Scientist: This site on the Bacteroidales chaperone Skp mixes greasy side chains with charged and polar ones, mostly along helices. How does a small binder cover the former while satisfying the latter?

The target's sequence is: MFKKILLAVALALPLSGMAQKFGVVDIESVFQAMPESAAMRAELEETSKKYEDEYQKLSEEVNKLFADFQTIQNDPNTPDAIKERRINEIQERQAKVEQFRNTAMQNIQRLQEQLTMPIQTKLTDAVKSVGAEGGFTFIMPNEQALLLYKGNDVVDVTPQVRAKLGLK

The starting minibinder's sequence is: MYLNKEEMIEKLESLLKEIKNSEDSFKLEIEFVKVLNAFKRLYGPNGDEELVKKFKKEYDEIIEEKSKRQ

Predicted complex (target, then binder):
Amino acid sequence: MFKKILLAVALALPLSGMAQKFGVVDIESVFQAMPESAAMRAELEETSKKYEDEYQKLSEEVNKLFADFQTIQNDPNTPDAIKERRINEIQERQAKVEQFRNTAMQNIQRLQEQLTMPIQTKLTDAVKSVGAEGGFTFIMPNEQALLLYKGNDVVDVTPQVRAKLGLK
Amino acid sequence: MYLNKEEMIEKLESLLKEIKNSEDSFKLEIEFVKVLNAFKRLYGPNGDEELVKKFKKEYDEIIEEKSKRQ
């Protein structure tokens, strides 16, 4: 008798919370659509162009020093000490160009990280808000290479995330 | 504009080849860094960190080799 009552009570328990709600979102599509992303790409392109122009200028200065040296390289009327000083100048200028190249690369990388961080945070916060308001258990990136199967009841929340961000 | 994962990998591989074969590769190097940073952001946390490290190592080796030829 006692075992039959315990089994009946166990069978009467928890039918609640059986339906879970799952979402997917196209993160990169949303990220690229955000006006902050266009502003970031423009700033990165402008900054990159400035570094490219300066690098070209510095490289041209080295090329000119080398060309000028070639005009005296085999000239017996030019003292060896002058030729040596010109070679040293070329080498020093090449080292400064290489230092500029390395600094420019580090600065571009840092700028990209700095500009990306707040955009990614804003996007992630929008996804969290959509998830909470819609009662989702979780929302995943809609990445075909990682998501082998997606059932008919999985919700694509990309439009809701776009709306939360004020996008079309 | 939007590159999927495989397209980004192809772009990174193409840029490394062009950088290796070019005397003046500074503009290509900037593009590589930008694409690699985007790839790292999207796929590094999702189990592709080793591929990010592989691209960075190959890039560093190419740049070191080119600097020695000057």

Colleague: Mainly with its second helix, which runs from the target's Tyr55 and Met105, past Ile108 and Gln112, to Glu28 and Glu143. Every structure and binding outcome here is computed, not measured.

Scientist: The first trial puts alanine in place of the binder's Glu29, in that helix. Is predicted binding preserved, improved or reduced?

Colleague: Preserved. Alanine gives up a salt bridge to the target's Arg101 but still rests against Met105. The binder's Ser25 and Tyr59 pick up hydrogen bonds to Arg101, which may compensate. The starting design remains the incumbent, our best so far.

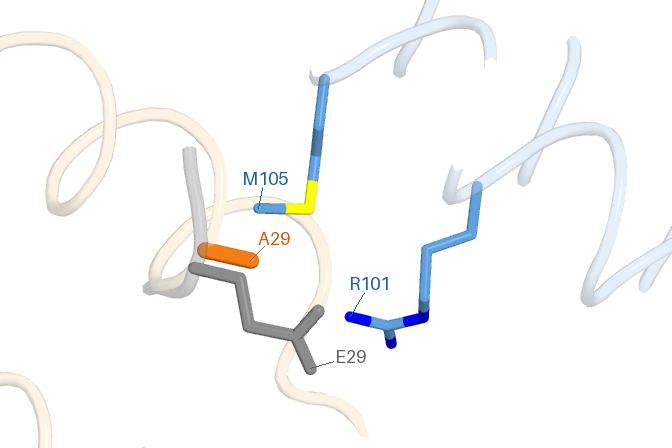
Alanine in place of Glu29 near Arg101 and Met105, with the old side chain gray, the new one orange and target residues blue. Each close-up shows one of several predicted models, with close polar atoms joined by dashes; the description keeps to bonds found in a majority of the models.

Scientist: With phenylalanine in place of Lys34, further along the helix, is the binder predicted to bind more tightly than the incumbent?

Colleague: No, predicted binding is weaker. Lysine forms a salt bridge with the target's Glu45, hydrogen-bonds to Ser48 and lies against Ile108. Phenylalanine trades those polar bonds for packing against Leu44 and Ser48, keeping Ile108 and the backbone hydrogen bond to Gln112. Perhaps the broad, rigid ring fits too awkwardly to repay the loss.

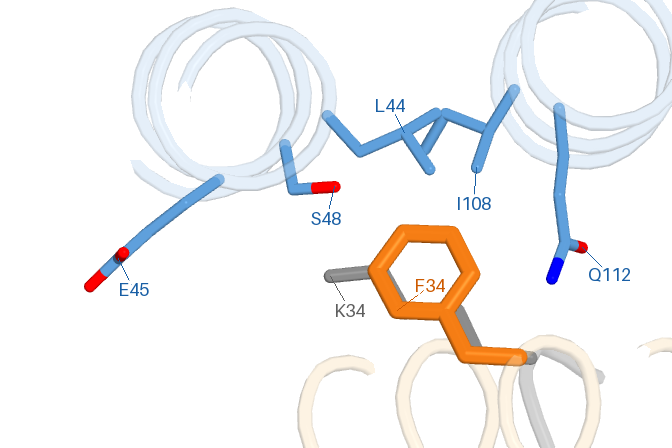
Phenylalanine in place of Lys34, with the target's Leu44, Glu45, Ser48, Ile108 and Gln112.

Scientist: Would one predict weaker binding with valine in place of the binder's Asp24?

Colleague: No, comparable binding is predicted. This loop aspartate only grazes the target's Tyr55, and valine makes no lasting contact. A greasier side chain presumably offers little without a surface to cover.

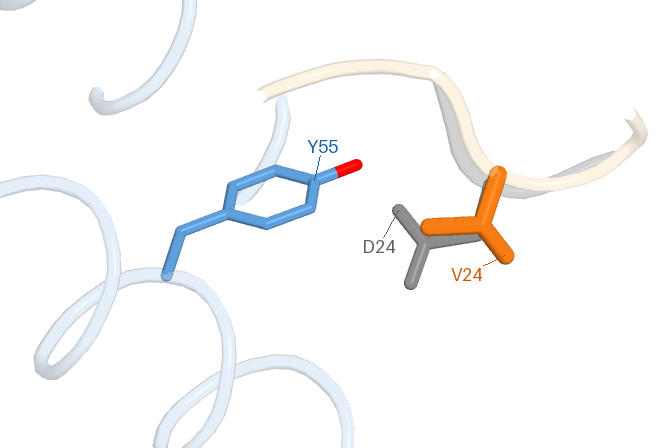
Valine in place of Asp24, with the target's Tyr55.

Scientist: Suppose the incumbent acquires asparagine in place of Glu29. Which way would predicted binding move?

Colleague: Probably nowhere. The shorter, neutral amide loses the salt bridge to the target's Arg101 but stays against Met105, while the binder's Ile30 leaves the target's Glu52. As with alanine, this design seems able to spare the charge.

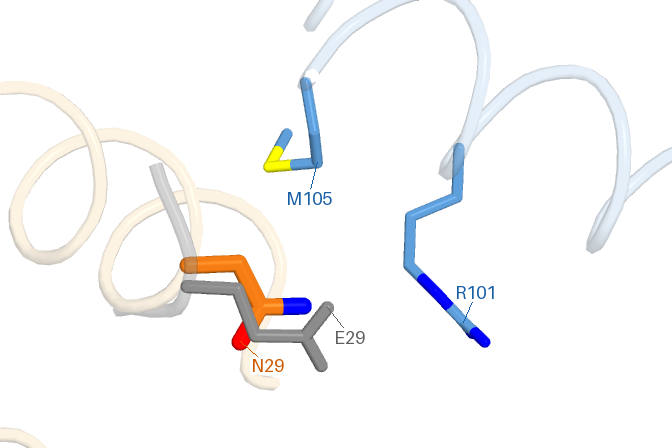
Asparagine in place of Glu29, with the target's Arg101 and Met105.

Scientist: In the model, does phenylalanine in place of Leu42, late in the second helix, tighten or loosen the complex?

Colleague: It tightens the modelled complex. Leucine lies against the target's Glu28; phenylalanine keeps that contact and reaches Phe31 too. The binder's Tyr2 also settles against the target's Ser29. The larger ring probably helps by covering an aromatic surface that leucine misses. Phe42 joins the incumbent.

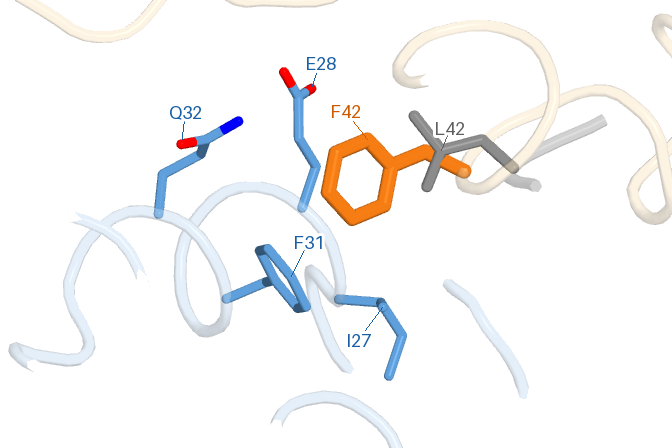
Phenylalanine in place of Leu42, with the target's Ile27, Glu28, Phe31 and Gln32.

Scientist: What does leucine in place of Val33, midway along that helix, do to predicted binding?

Colleague: It preserves it. Valine touches the target's Met105 and Gln109, whereas leucine keeps only Met105. Elsewhere, the binder's Tyr2 gains a hydrogen bond to the target's Glu28. Either aliphatic side chain seems adequate beside the methionine, so valine stays.

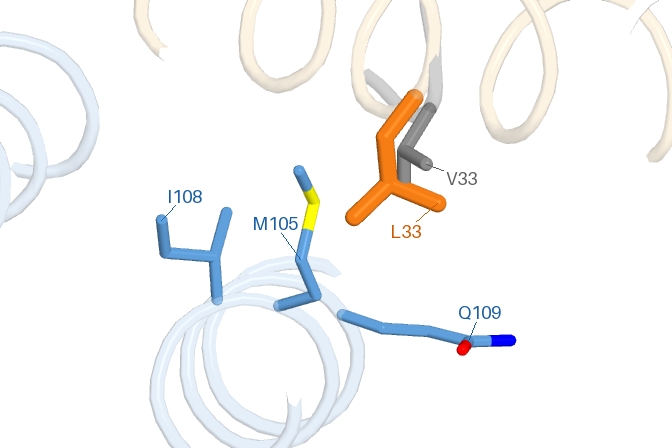
Leucine in place of Val33, with the target's Met105, Ile108 and Gln109.

Scientist: Does a variant with isoleucine in place of Lys34 bind more tightly in the prediction?

Colleague: Yes, it is predicted to bind more tightly. Isoleucine gives up the bonds to the target's Glu45 and Ser48, packs against Leu44 and Ile108, and retains the backbone bond to Gln112. Among other shifts, the binder's Asn37 gains a hydrogen bond to the target's Gln109.

Phenylalanine sacrifices the same polar bonds and reaches the same greasy residues, so shape is the likely difference: a compact, branched side chain seems to fit better than a ring. Ile34 is carried forward alongside Phe42.

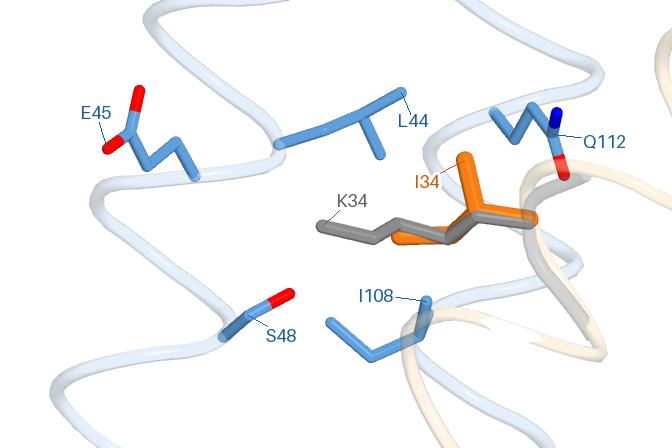
Isoleucine in place of Lys34, with the target's Leu44, Glu45, Ser48, Ile108 and Gln112.

Scientist: Would one expect asparagine in place of Tyr2, in the binder's opening loop, to weaken binding?

Colleague: No, similar binding is expected. Tyrosine lies against the target's Glu28 and Gln32. Asparagine loses Glu28, keeps Gln32 and hydrogen-bonds to the target's Arg41, while the backbone of the binder's Leu3 bonds to Gln32. Polar bonds apparently offset the lost packing, and the incumbent stands.

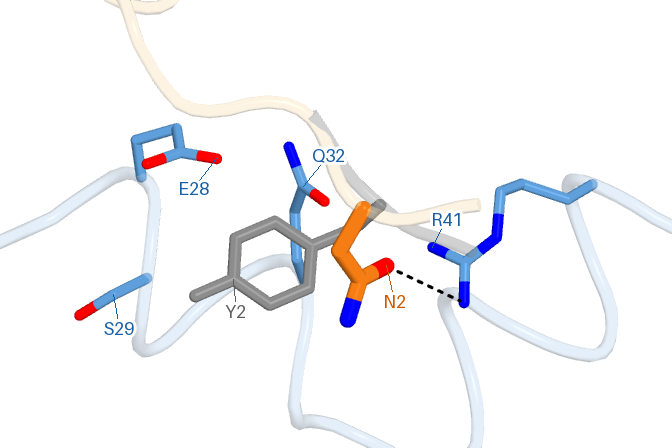
Asparagine in place of Tyr2, with the target's Glu28, Ser29, Gln32 and Arg41.

Scientist: And if the incumbent takes phenylalanine in place of Tyr2, where would predicted binding go?

Colleague: It most likely stays flat. The ring still covers the target's Glu28 and Gln32 and adds Ser29. Since both a small amide and a plain ring can stand in for tyrosine, this position looks permissive. Tyr2 stays.

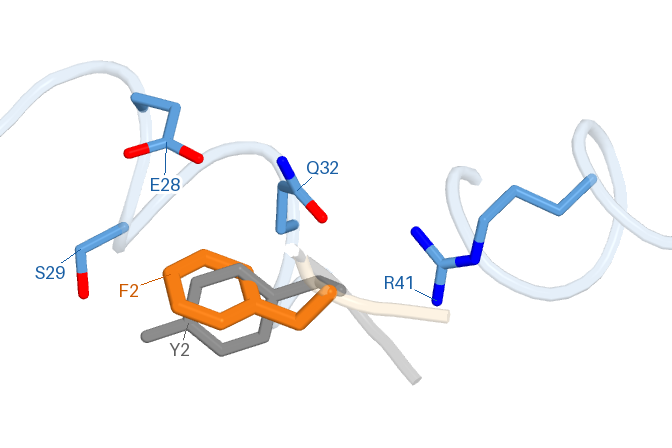
Phenylalanine in place of Tyr2, with the target's Glu28, Ser29, Gln32 and Arg41.

Scientist: Does tyrosine in place of Phe26, near the start of the second helix, tighten or loosen the computed complex?

Colleague: It loosens the computed complex. Phenylalanine nestles among the target's Tyr51, Glu52, Tyr55, Arg101 and Met105. Tyrosine loses Tyr51 and Met105, and the binder's Ile34 slips off the target's Leu44. I infer that the pocket prefers a wholly nonpolar ring, since a hydroxyl needs both room and a hydrogen-bonding partner.

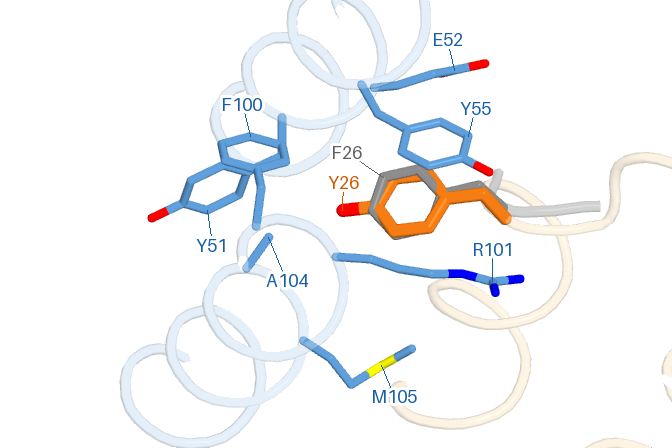
Tyrosine in place of Phe26, with target residues including Tyr51, Glu52, Tyr55, Arg101 and Met105.

Scientist: With histidine in place of Phe26, is predicted binding preserved, improved or reduced?

Colleague: Greatly reduced. The variant has no reliably predicted placement on the target, so there are no new contacts to interpret. Histidine is smaller and more polar, and plausibly cannot replace phenylalanine's packing among the target's tyrosines and Met105. That agrees with the tyrosine result, and Phe26 stays.

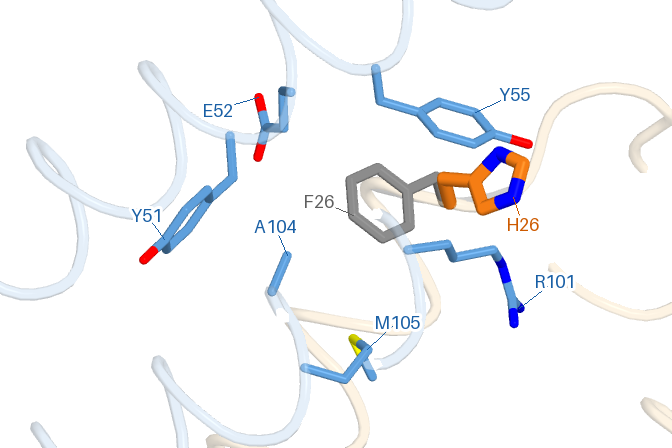
Histidine in place of Phe26, laid onto the earlier design's pose, with the target's Tyr51, Glu52, Tyr55, Arg101, Ala104 and Met105.

Scientist: Does phenylalanine in place of Leu3, in the opening loop, give tighter predicted binding than the incumbent?

Colleague: No, predicted binding is essentially unchanged. Both side chains merely brush the target's Glu28 and Gln32, so the extra bulk finds little use. The salt bridge from the binder's Lys5 to the target's Glu143 disappears without evident cost. Leu3 stays.

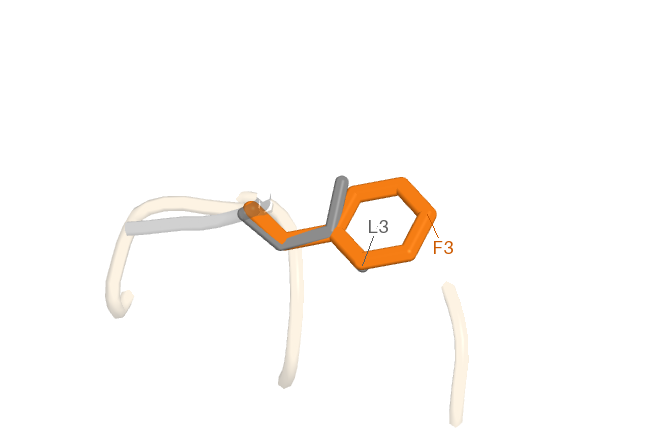
Phenylalanine in place of Leu3, with no target residue near enough to be drawn.

Scientist: Alanine in place of Glu29 comes up again, now alongside Ile34 and Phe42. Is weaker binding expected?

Colleague: Yes, weaker binding is predicted. Alanine touches the target's Met105 but loses the Arg101 salt bridge, and this time the binder's Ser25 and Tyr59 gain no bonds to that arginine. The binder's Ile30 also leaves Met105, and its Asn37 loses the bond to the target's Gln109. Missing compensation may explain the contrast with the first trial: a mutation tolerated in one design can be costly in a close relative.

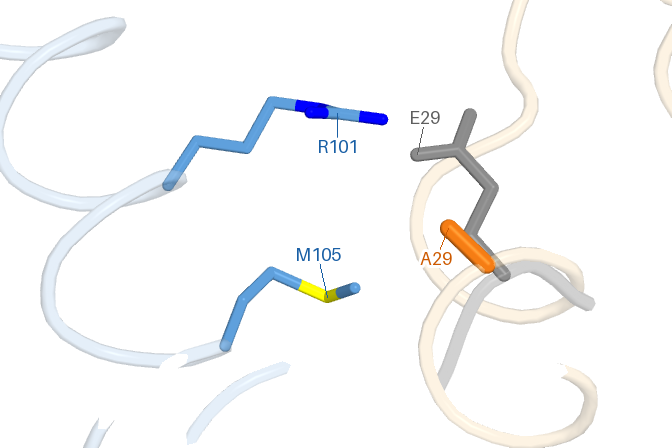
Alanine in place of Glu29 in the design carrying Ile34 and Phe42, with the target's Arg101 and Met105.

Scientist: If the incumbent has glycine in place of Glu29 instead, which direction would predicted binding take?

Colleague: Downward, most likely. Glycine cannot pair with the target's Arg101 and hardly reaches Met105. The binder gains some packing elsewhere, but Asn37 again loses its bond to the target's Gln109. Glycine also tends to destabilize helices, though the alanine result suggests that losing the glutamate is costly enough here. Glu29 is retained.

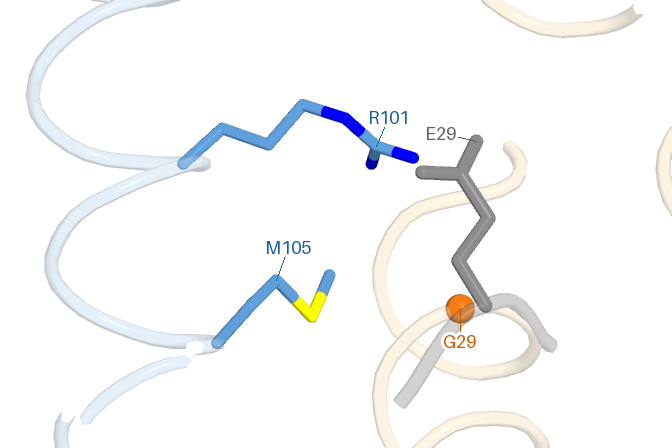
Glycine in place of Glu29, with the target's Arg101 and Met105.

Scientist: In the model, does arginine in place of Lys5, in the first helix, tighten or loosen the complex?

Colleague: Neither; modelled binding is about the same. Lysine forms a salt bridge with the target's Glu143, while arginine, despite its matching charge, only skims Glu143 and Glu28. The binder's Asp48 is also no longer close to Glu143, so reduced repulsion may offset the loss. Lys5 stays.

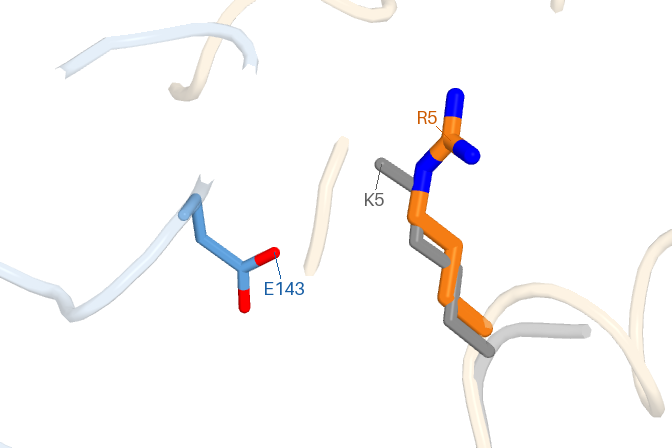
Arginine in place of Lys5, with the target's Glu143.

Scientist: Is predicted binding preserved, improved or reduced by histidine in place of Ala38, in the second helix?

Colleague: Improved. Alanine scarcely reaches the target's Gln112. Histidine extends to pack against Glu28, Phe31 and Gln32, and hydrogen-bonds to the glutamate and glutamine. The binder's Arg41 also engages the target's Gln120, and its Asp48 no longer sits near the like-charged Glu143. A ring bearing polar nitrogens seems well matched to this partly aromatic, partly polar patch. His38 is kept.

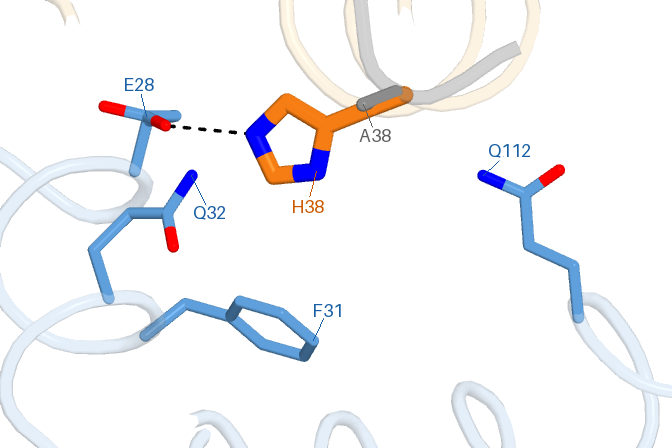
Histidine in place of Ala38, with the target's Glu28, Phe31, Gln32 and Gln112.

Scientist: Which design comes out best overall?

Colleague: The one combining Ile34, His38 and Phe42. It is predicted to bind far better than the starting design, with a confidently modelled interface.

Its sequence is: MYLNKEEMIEKLESLLKEIKNSEDSFKLEIEFVIVLNHFKRFYGPNGDEELVKKFKKEYDEIIEEKSKRQ

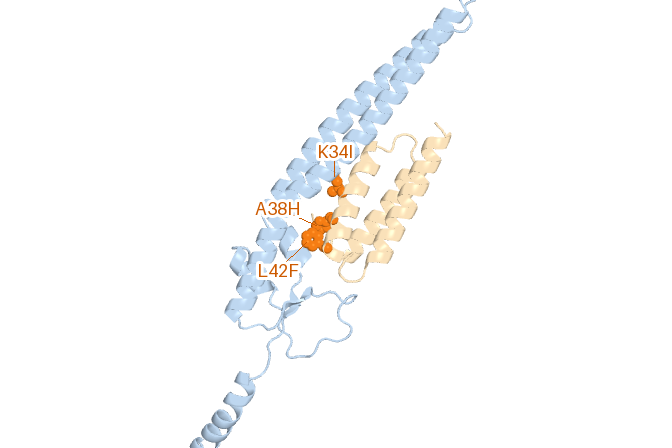
The whole final complex, with the target pale blue, the binder pale orange and the side chains that differ from the start as orange spheres.

Scientist: So what does this target want from a binder?

Colleague: The predictions favor a helix anchored by phenylalanine at binder position 26, among the target's Tyr51, Tyr55 and Met105. Aliphatic residues at binder positions 30, 33 and 34 cover the target's Met105 and Ile108. Further along, the binder's His38 and Phe42 share the target's Phe31, with histidine also bonding to Glu28 and Gln32.

Polar partners complete the modelled interface: the binder's Glu29 pairs with the target's Arg101, its Asn37 with Gln109 and Gln112, and its Arg41 with Gln120. Binder positions 2, 3, 5 and 24 tolerate the mutations tried but gain nothing from them.

The predictions argue against a more polar ring at binder position 26, a bulky phenylalanine at 34, and stripping Glu29 to alanine or glycine once Ile34 and Phe42 are present.